Mutating a nanobody against a viral Cu-Zn superoxide dismutase

The target is the Cu-Zn superoxide dismutase of Paramecium bursaria Chlorella virus 1.

Target sequence: MTKNTSSLNVTKPVSAIAVLEGPVKGTVRFVEESSKVKISVDISGLKPNRKHGFHVHEAGDLTDGCTSACAHFNPFGTAHGGPDSKIRHVGDLGNILADKNGKAKYSFYDSMIKLRGKCNIIGRAIVVHADTDDLGLGGNAESLKTGNAGKRIGCAVIGYAKENFC

Starting nanobody, numbered sequentially along the chain: QVQLVESGGGVVQPGRSLRLSCAASGFSLNSFIMGWYRQAPGKQRELVASIYARYGITNYADSVKGRFTISRDNSKNTMYLQMNSLKPEDTAVYYCARESPGSYSSDEDYEYWGQGTQVTVSS

Structure prediction before any mutation:
């Protein structure tokens, strides 16, 4: 009988997924990895060679398109920043960069979003913006609220991924 | 206050290597697109390599692909350019630069620049 070490004292990682279904389309996958969440984007229909604001918004309510997703997920009541800023919203994931074909396909990490507990993003929305998030460095009041990231060009509810179940 | 300080330049023979460093202060390198540029006498400044470290995205000019490697050390907030198999045509002043975070344009502008470090490749 071989020793089974795969399940001892280790919680199974949660996976989440958002599926964008419009002119900006593709997937955003979230997987727990130790103390961080790995974020994998596979998105097309972006403006080529441009940065796009990329945030978790508090509501997974798309009844009025991306507008009903409300503001950035901000359970601690802080100002907008970038993902490496001391002061940021929990939902402040910075920018994604589109290649020459309007696609973004790569992975990165965030240490503030979670898939359980107070900073849980499941049931909320991921939103892609038309413009660059200035990371709170824009020098106006809007910079400290939204990063001047502009219109919401794609959004999706963040749900549990099938890998948790099947 | 944003500051960029290059070092590691020098005079070397063809085929040798140099490693340039760009020490950054006043911001996290992880959050910005960073670049190495060079300017040879009488020539326009050109992009050599860029890195968006948060996403693991790197780009290289065709003239340096396979010879140069851009990298960073998060604990030192320092960007590097490892330059192998150096050629006389690599002779230039090398600058590190940080992008403007708020630019709308598809032409990303770099708004902070170091003072430059001279690299001379000659026999």
């Amino acid at each position: 009988m071989t020793k089974n070490t795969s399940s001892l004292n280790v919680t199974k990682p949660v996976s989440a997924i958002a599926v964008l279904e419009g002119p900006v389309k593709g997937t955003v996958r979230f997987v727990e990895e130790s103390s961080k969440v790995k974020i994998s984007v596979d998105i097309s229909g972006l403006k080529p060679n441009r940065k796009h604001g990329f945030h978790v918004h508090e509501a997974g309510d798309l009844t009025d398109g991306c507008t009903s997703a409300c503001a950035h997920f901000n359970p601690f009541g802080t100002a907008h920043g970038g993902p490496d800023s001391k002061i940021r919203h929990v939902g402040d994931l910075g920018n994604i960069l589109a290649d020459k074909n309007g696609k973004a396909k790569y992975s990165f990490y965030d240490s503030m979003i979670k898939l359980r507990g107070k900073c849980n993003i499941i049931g909320r929305a991921i939103v892609v913006h038309a413009d660059t998030d200035d990371l709170g460095l824009g020098g106006n009041a809007e910079s400290l609220k939204t990063g001047n990231a502009g219109k919401r060009i794609g959004c999706a509810v963040i749900g549990y991924a099938k890998e948790n179940f099947c | 206050q944003v500051q960029l300080v290059e070092s590691g330049g020098g005079v070397v023979q063809p085929g040798r290597s140099l490693r340039l460093s760009c020490a950054a202060s006043g911001f996290s390198l992880n959050s910005f697109i960073m670049g190495w540029y060079r300017q040879a006498p009488g020539k326009q400044r050109e992009l050599v390599a860029s890195i968006y470290a948060r996403y693991g995205i790197t780009n290289y000019a065709d003239s340096v692909k396979g010879r140069f490697t851009i990298s960073r050390d998060n604990s030192k907030n320092t960007m590097y350019l490892q330059m192998n198999s150096l050629k006389p045509e690599d002779t230039a002043v090398y600058y590190c630069a940080r992008e403007s975070p708020g630019s709308y344009s598809s032409d990303e502008d770099y708004e902070y620049w170091g003072q430059g470090t001279q690299v001379t490749v000659s026999s």

All structures and binding effects here are model predictions, so experiments might show something different.

Trial 1 puts aspartate in place of Glu99, tryptophan in place of Ser100 and histidine in place of Pro101 in the binder's CDR3. Predicted binding is much weaker. Originally, Glu99 forms a salt bridge with target Lys51, Ser100 grazes that lysine, and Pro101 rests on target Leu137. The mutant cannot be placed reliably on the target, and no single mutation can be blamed. The starting sequence remains the working design.

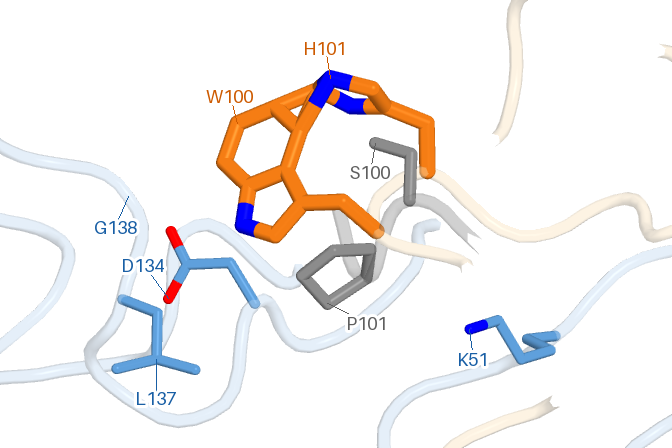
Tryptophan in place of Ser100 and histidine in place of Pro101, with old side chains gray, new ones orange, and target Lys51, Asp134 and Leu137 blue. These views use one predicted model apiece and draw its polar contacts as dashes; the discussion ignores those that don't recur across predictions.

Trial 2 tries aspartate in place of Tyr52, leucine in place of Tyr55, aspartate in place of Glu99 and threonine in place of Tyr104. This is expected to reduce affinity sharply. In CDR2, Tyr52 covers target Lys51 and Leu97, while Tyr55 lies against target Asn95, Tyr106 and Phe108. Removing both rings plausibly sacrifices buried surface, though the mutant has no dependable pose to inspect.

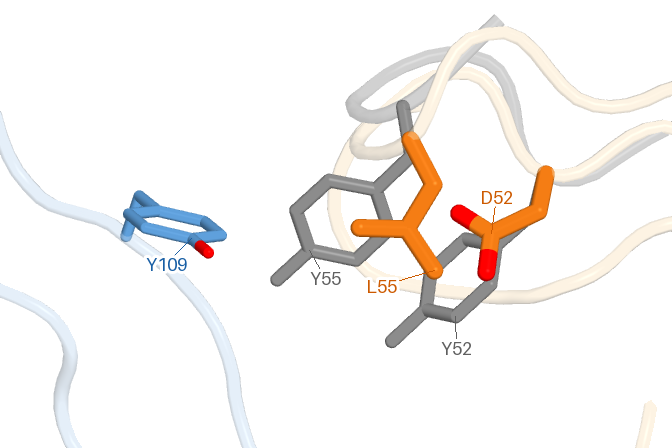
Leucine in place of Tyr55 and aspartate in place of Tyr52, with the old binder overlaid on the new pose and target Tyr109 drawn.

Trial 3 brings arginine in place of Gly102, alanine in place of Ser103 and lysine in place of Tyr104. Predicted binding is stronger, and all three enter the working design. The backbone at 103 keeps its hydrogen bond to target Thr132 and adds one to Lys51. Where Tyr104 leaned on target Asp131, Lys104 lies against target Arg50 and bonds backbone to backbone with Lys51. Better main-chain pairing of CDR3 may explain the gain, which belongs to the set as a whole.

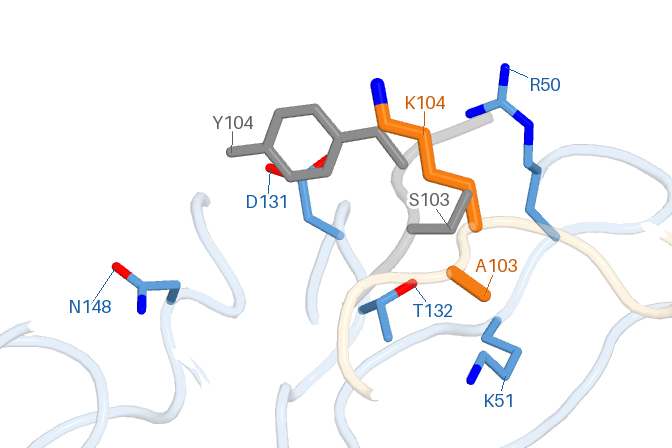
Lysine in place of Tyr104 and alanine in place of Ser103, with target Arg50, Lys51, Asp131 and Thr132.

Trial 4 puts phenylalanine in place of Tyr52, and predicted binding is essentially unchanged. Either ring sits on target Leu97, suggesting that the hydroxyl contributes little. In CDR3, Ser106 gains a backbone hydrogen bond with target Asn49 while Lys104 leaves target Arg50. The mutation is not kept.

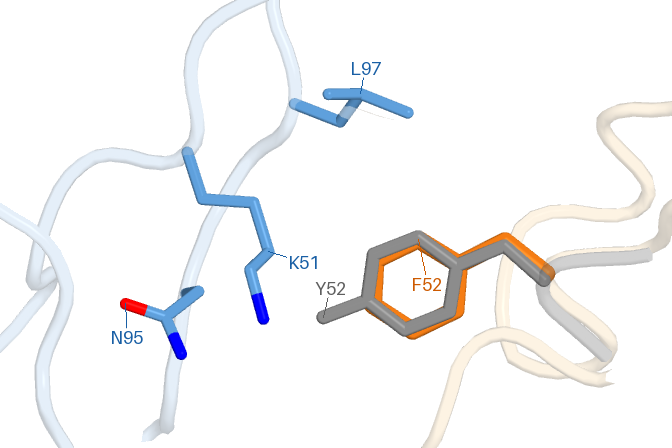
Phenylalanine in place of Tyr52, beside target Lys51, Asn95 and Leu97.

Trial 5 combines phenylalanine in place of Tyr52, aspartate in place of Glu99 and proline in place of Ser106. The set is predicted to destabilize the complex and is dropped. The shorter Asp99 still reaches target Lys51, but residue 106 shifts from target Leu97 to Arg50, and Ala103 loses its backbone bond to Lys51. CDR3 seems to settle less favorably, despite new contacts from binder Ile33 and Ser100.

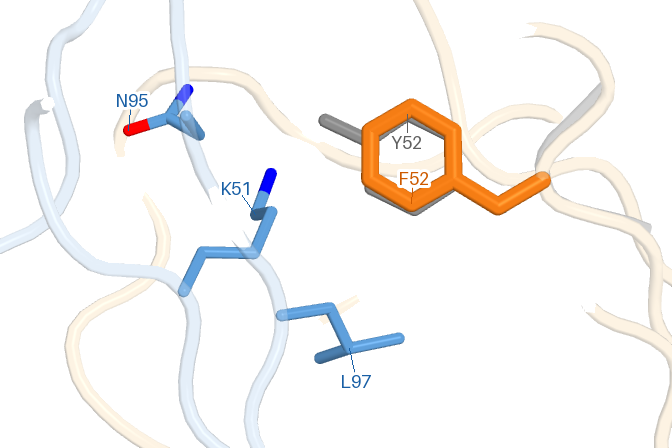
Phenylalanine in place of Tyr52, shown with target Lys51, Asn95 and Leu97.

Trial 6 uses phenylalanine in place of Tyr52, aspartate in place of Glu99, proline in place of Ser106 and glycine in place of Glu108. This is predicted to stabilize the complex, and all four are carried forward. Pro106 rests on target Leu97, while binder Ser105 meets target Asn49 and Asp107 hydrogen bonds to it. Only Gly108 separates this from trial 5, so it makes the difference in this background. Neither residue at 108 holds a lasting target contact, so glycine's flexibility may act by helping the loop accommodate the nearby proline.

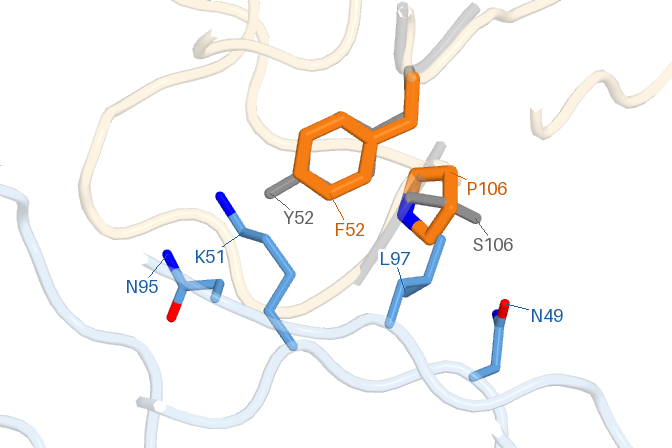
Phenylalanine in place of Tyr52 and proline in place of Ser106, with target Asn49, Lys51 and Leu97.

Trial 7 introduces aspartate in place of Phe52, serine in place of Ala103 and threonine in place of Lys104. Predicted binding is far weaker, and no trustworthy pose emerges. A carboxylate is a poor partner for target Leu97, which Phe52 covered, making it a reasonable suspect. However, the other mutations alter the stretch whose backbone bonds to target Lys51 and Thr132.

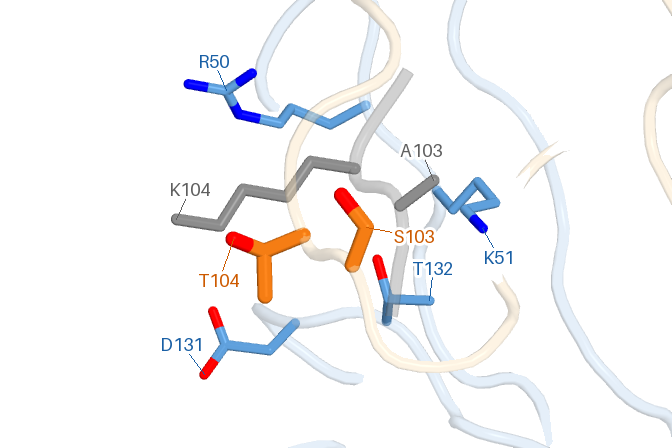
Threonine in place of Lys104 and serine in place of Ala103, with target Arg50, Lys51 and Thr132.

Trial 8 has isoleucine in place of Phe32, tryptophan in place of Arg54 and asparagine in place of Arg102. These are expected to reduce affinity greatly. Arg54 lies against target Pro83 and Phe108, hydrogen bonds to the Tyr109 backbone and pairs with Asp110. Tryptophan touches Pro83 and Asp84 but supplies neither polar interaction. In CDR1, Ile32 only brushes target Leu137, where phenylalanine covered both Leu135 and Leu137. Either loss could matter.

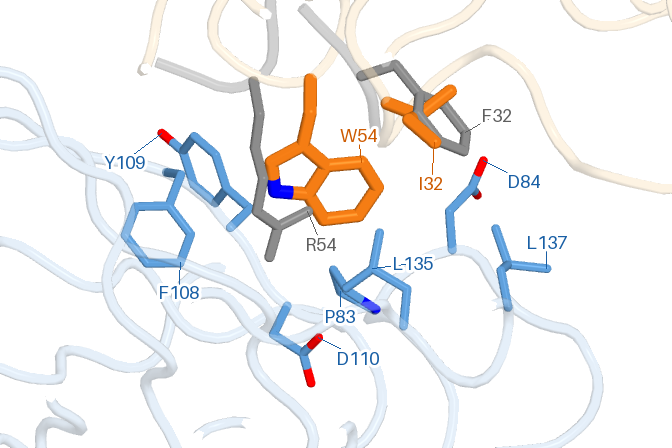
Tryptophan in place of Arg54 and isoleucine in place of Phe32, with target Pro83, Asp110, Leu135 and Leu137.

Trial 9 puts leucine in place of Tyr55, serine in place of Ala103 and glutamate in place of Lys104. Predicted binding is weaker. Leucine retains the hydrophobic contacts with target Ile96, Tyr106 and Phe108 but loses the hydrogen bond to the Asn95 backbone. Binder Pro106 also leaves target Leu97, and Asp107 loses its bond to target Asn49. A new salt bridge from Glu104 to target Arg50 apparently does not compensate.

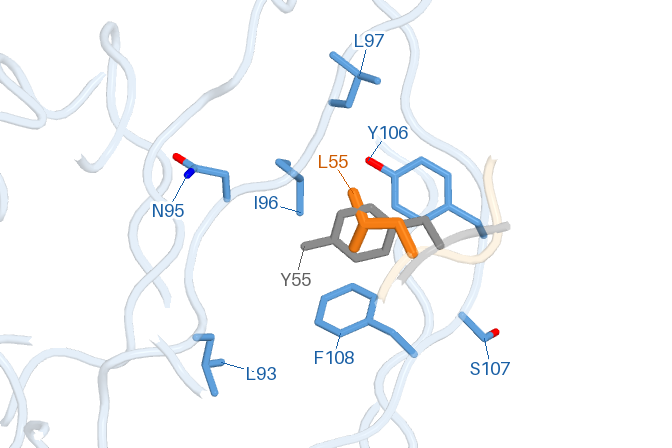
Leucine in place of Tyr55, among target Asn95, Ile96, Tyr106 and Phe108.

Trial 10 tests histidine in place of Ser28, leucine in place of Arg54 and arginine in place of Lys104. The combination is predicted to destabilize the complex severely. His28 still touches target Asp84, and Arg104 gains a salt bridge with target Asp131. Leu54, however, keeps only the contact with target Phe108. As in trial 8, a large loss accompanies removal of Arg54, suggesting that this site needs its charge and hydrogen bonding as well as its bulk.

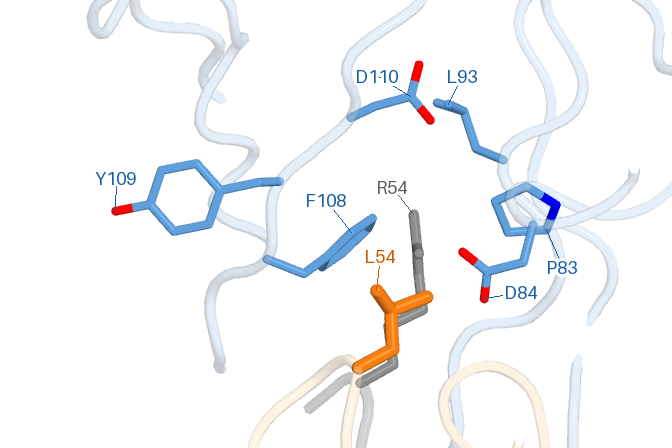
Leucine in place of Arg54, with target Pro83, Phe108, Tyr109 and Asp110.

Trial 11 puts serine in place of Ala53 in CDR2. It is expected to enhance affinity slightly and joins the working design. Neither residue contacts the target consistently. Binder Asn30 now meets target Asp84 and Phe52 reaches target Lys51, so any benefit is probably indirect.

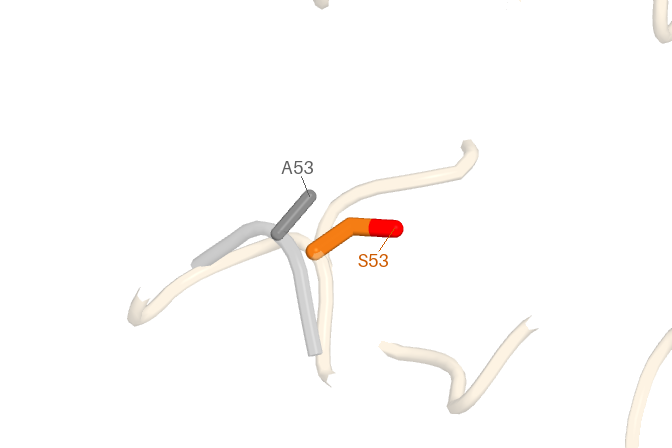
Serine in place of Ala53, with no target residue near enough to draw.

Trial 12 combines aspartate in place of Phe52, leucine in place of Tyr55 and threonine in place of Lys104. Predicted binding is much weaker. Asp52 stays against target Leu97 but loses the ring's contact with Lys51, and Leu55 lacks the bond to target Asn95. Binder Arg54 also loses its bond to target Tyr109. Since Thr104 preserves the backbone pairing, the trouble more likely lies in CDR2.

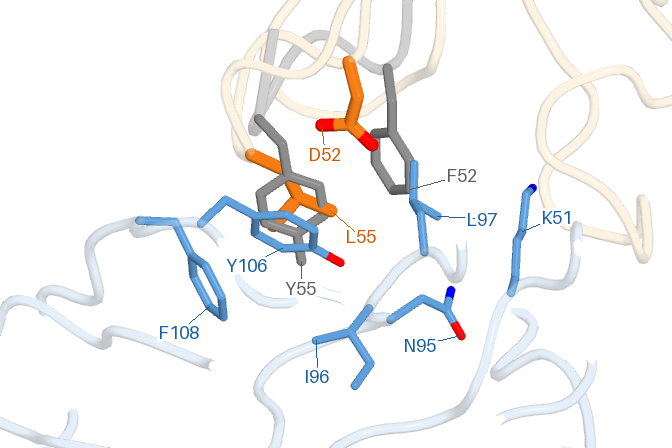
Leucine in place of Tyr55 and aspartate in place of Phe52, with target Lys51, Asn95, Leu97 and Phe108.

Trial 13 brings asparagine in place of Ser28, phenylalanine in place of Tyr55, threonine in place of Ile57 and lysine in place of Pro101. The set is expected to reduce affinity sharply. It removes the Tyr55 hydroxyl, makes residue 57 more polar beside target Leu97 and Tyr106, and replaces the rigid proline lying on target Asp134 and Leu137. The resulting pose is too uncertain to show which matters most.

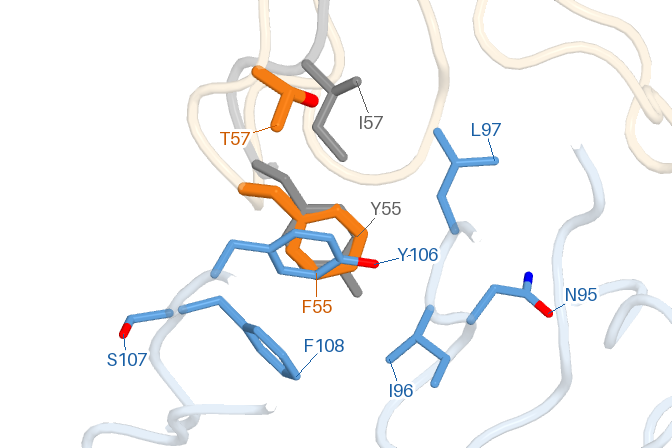
Phenylalanine in place of Tyr55 and threonine in place of Ile57, with target Asn95, Leu97 and Tyr106.

Trial 14 has leucine in place of Phe52, threonine in place of Arg102 and glutamate in place of Lys104. Predicted binding is far weaker. Leu52 touches target Leu97 but no longer Lys51, and binder Phe32 slips off target Leu135. Residue 102 only skims the target before and after. Glu104 again pairs with target Arg50, a reminder that an added salt bridge need not improve the whole interface.

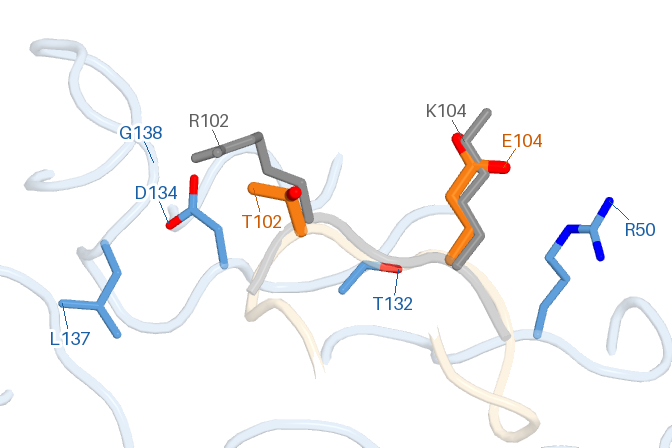
Glutamate in place of Lys104 and threonine in place of Arg102, with target Arg50, Thr132 and Asp134.

Trial 15 puts aspartate in place of Ala103, which alone is predicted to destabilize the complex greatly. Aspartate forms a salt bridge with target Lys51 but gives up the backbone hydrogen bond to it. Binder Arg54 and Tyr55 also lose contact with target Phe108 and Ile96, respectively. Lys51 already has binder Asp99 as a partner, so another carboxylate may cost more in desolvation and loop adjustment than it returns.

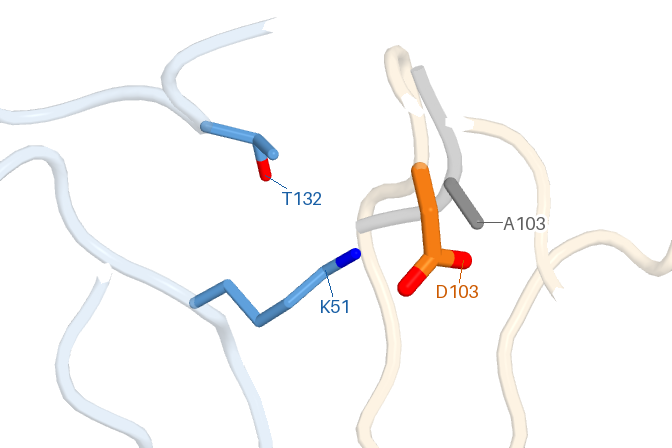
Aspartate in place of Ala103, next to target Lys51 and Thr132.

Trial 16 tries serine in place of Lys104. Predicted affinity stays about level, and the working design keeps lysine. Contact with target Arg50 disappears while the backbone pairing with Lys51 survives, suggesting that the main chain matters more here than the lysine side chain.

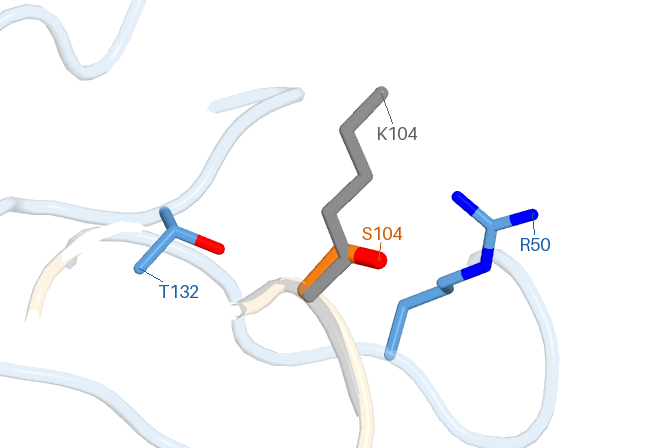
Serine in place of Lys104, with target Arg50 and Thr132.

Trial 17 introduces threonine in place of Ser28, isoleucine in place of Leu29, leucine in place of Tyr55 and glycine in place of Ala103. Predicted binding is about the same, and none is kept. Gly103 preserves the bonds to target Lys51 and Thr132, although Lys104 loses its backbone pairing. Leu55 loses target Asn95 but still covers Ile96, Tyr106 and Phe108. Leucine is therefore tolerable in this combination, perhaps helped by added contact between binder Ser31 and target Asp84.

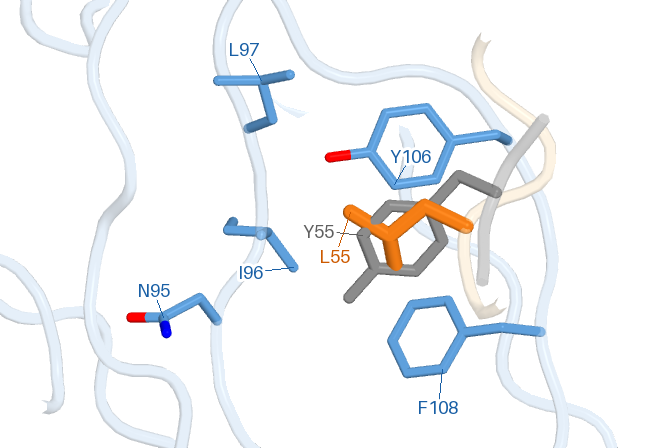
Leucine in place of Tyr55, with target Asn95, Ile96, Tyr106 and Phe108.

Trial 18 puts aspartate in place of Pro101. This is expected to reduce affinity greatly, and the binder has no reliable placement. Proline rested on target Asp134 and Leu137, where aspartate would face a like charge and a hydrophobic side chain. The histidine and lysine variants also fared badly, albeit alongside other mutations, so proline's compact, rigid ring may be what counts.

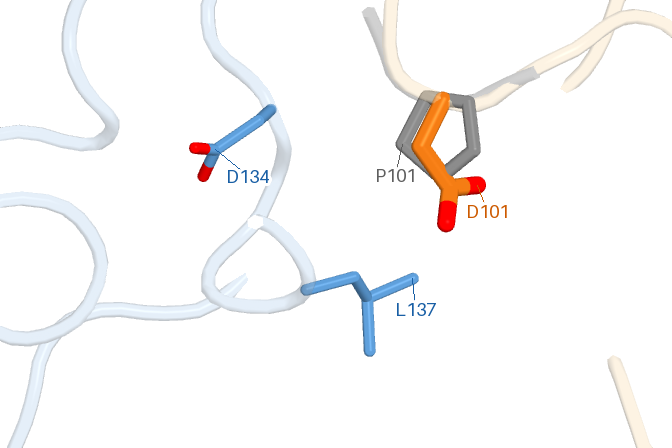
Aspartate in place of Pro101, with target Asp134 and Leu137.

The best design overall is the working design from trial 11, with predicted binding far stronger than at the start. It carries Phe52, Ser53, Asp99, Arg102, Ala103, Lys104, Pro106 and Gly108, and its interface is modelled with confidence.

Final sequence: QVQLVESGGGVVQPGRSLRLSCAASGFSLNSFIMGWYRQAPGKQRELVASIFSRYGITNYADSVKGRFTISRDNSKNTMYLQMNSLKPEDTAVYYCARDSPRAKSPDGDYEYWGQGTQVTVSS

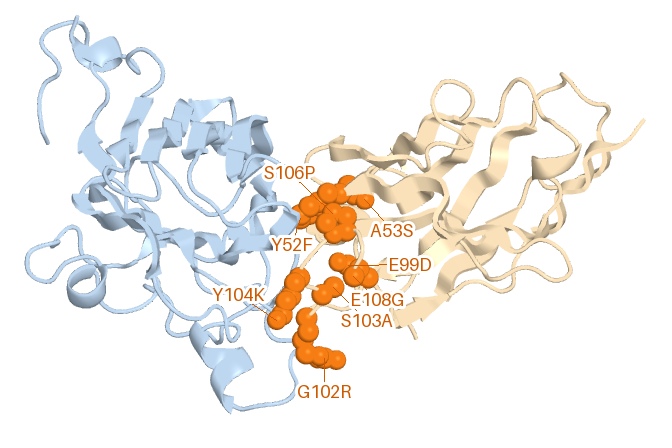
The whole final complex, with the target pale blue, the binder pale orange and side chains that differ from the start as orange spheres.

The predictions favor a CDR2 that covers the target's hydrophobic strand residues Ile96, Leu97, Tyr106 and Phe108. That means an aromatic ring at binder position 52, tyrosine at 55 (leucine passes in one combination) and a nonpolar residue such as isoleucine at 57, with arginine at 54 reaching target Asp110. In CDR1, the favored design has Phe32 on target Leu135 and Leu137, and small polar residues at 28, 30 and 31 around target Asp84. Much of this rests on modelled contacts and grouped mutations.

In CDR3, the predictions favor shape and backbone pairing: an acidic residue at 99 for target Lys51, proline at 101, and a small uncharged residue at 103 whose backbone meets target Lys51 and Thr132. Position 104 accepts lysine or serine, and proline at 106 is favored in the company of glycine at 108. They argue most directly against aspartate at 101 or 103, and more tentatively against aspartate at 52, a hydrophobic replacement for Arg54, or new salt bridges that come at the expense of existing packing and backbone hydrogen bonds.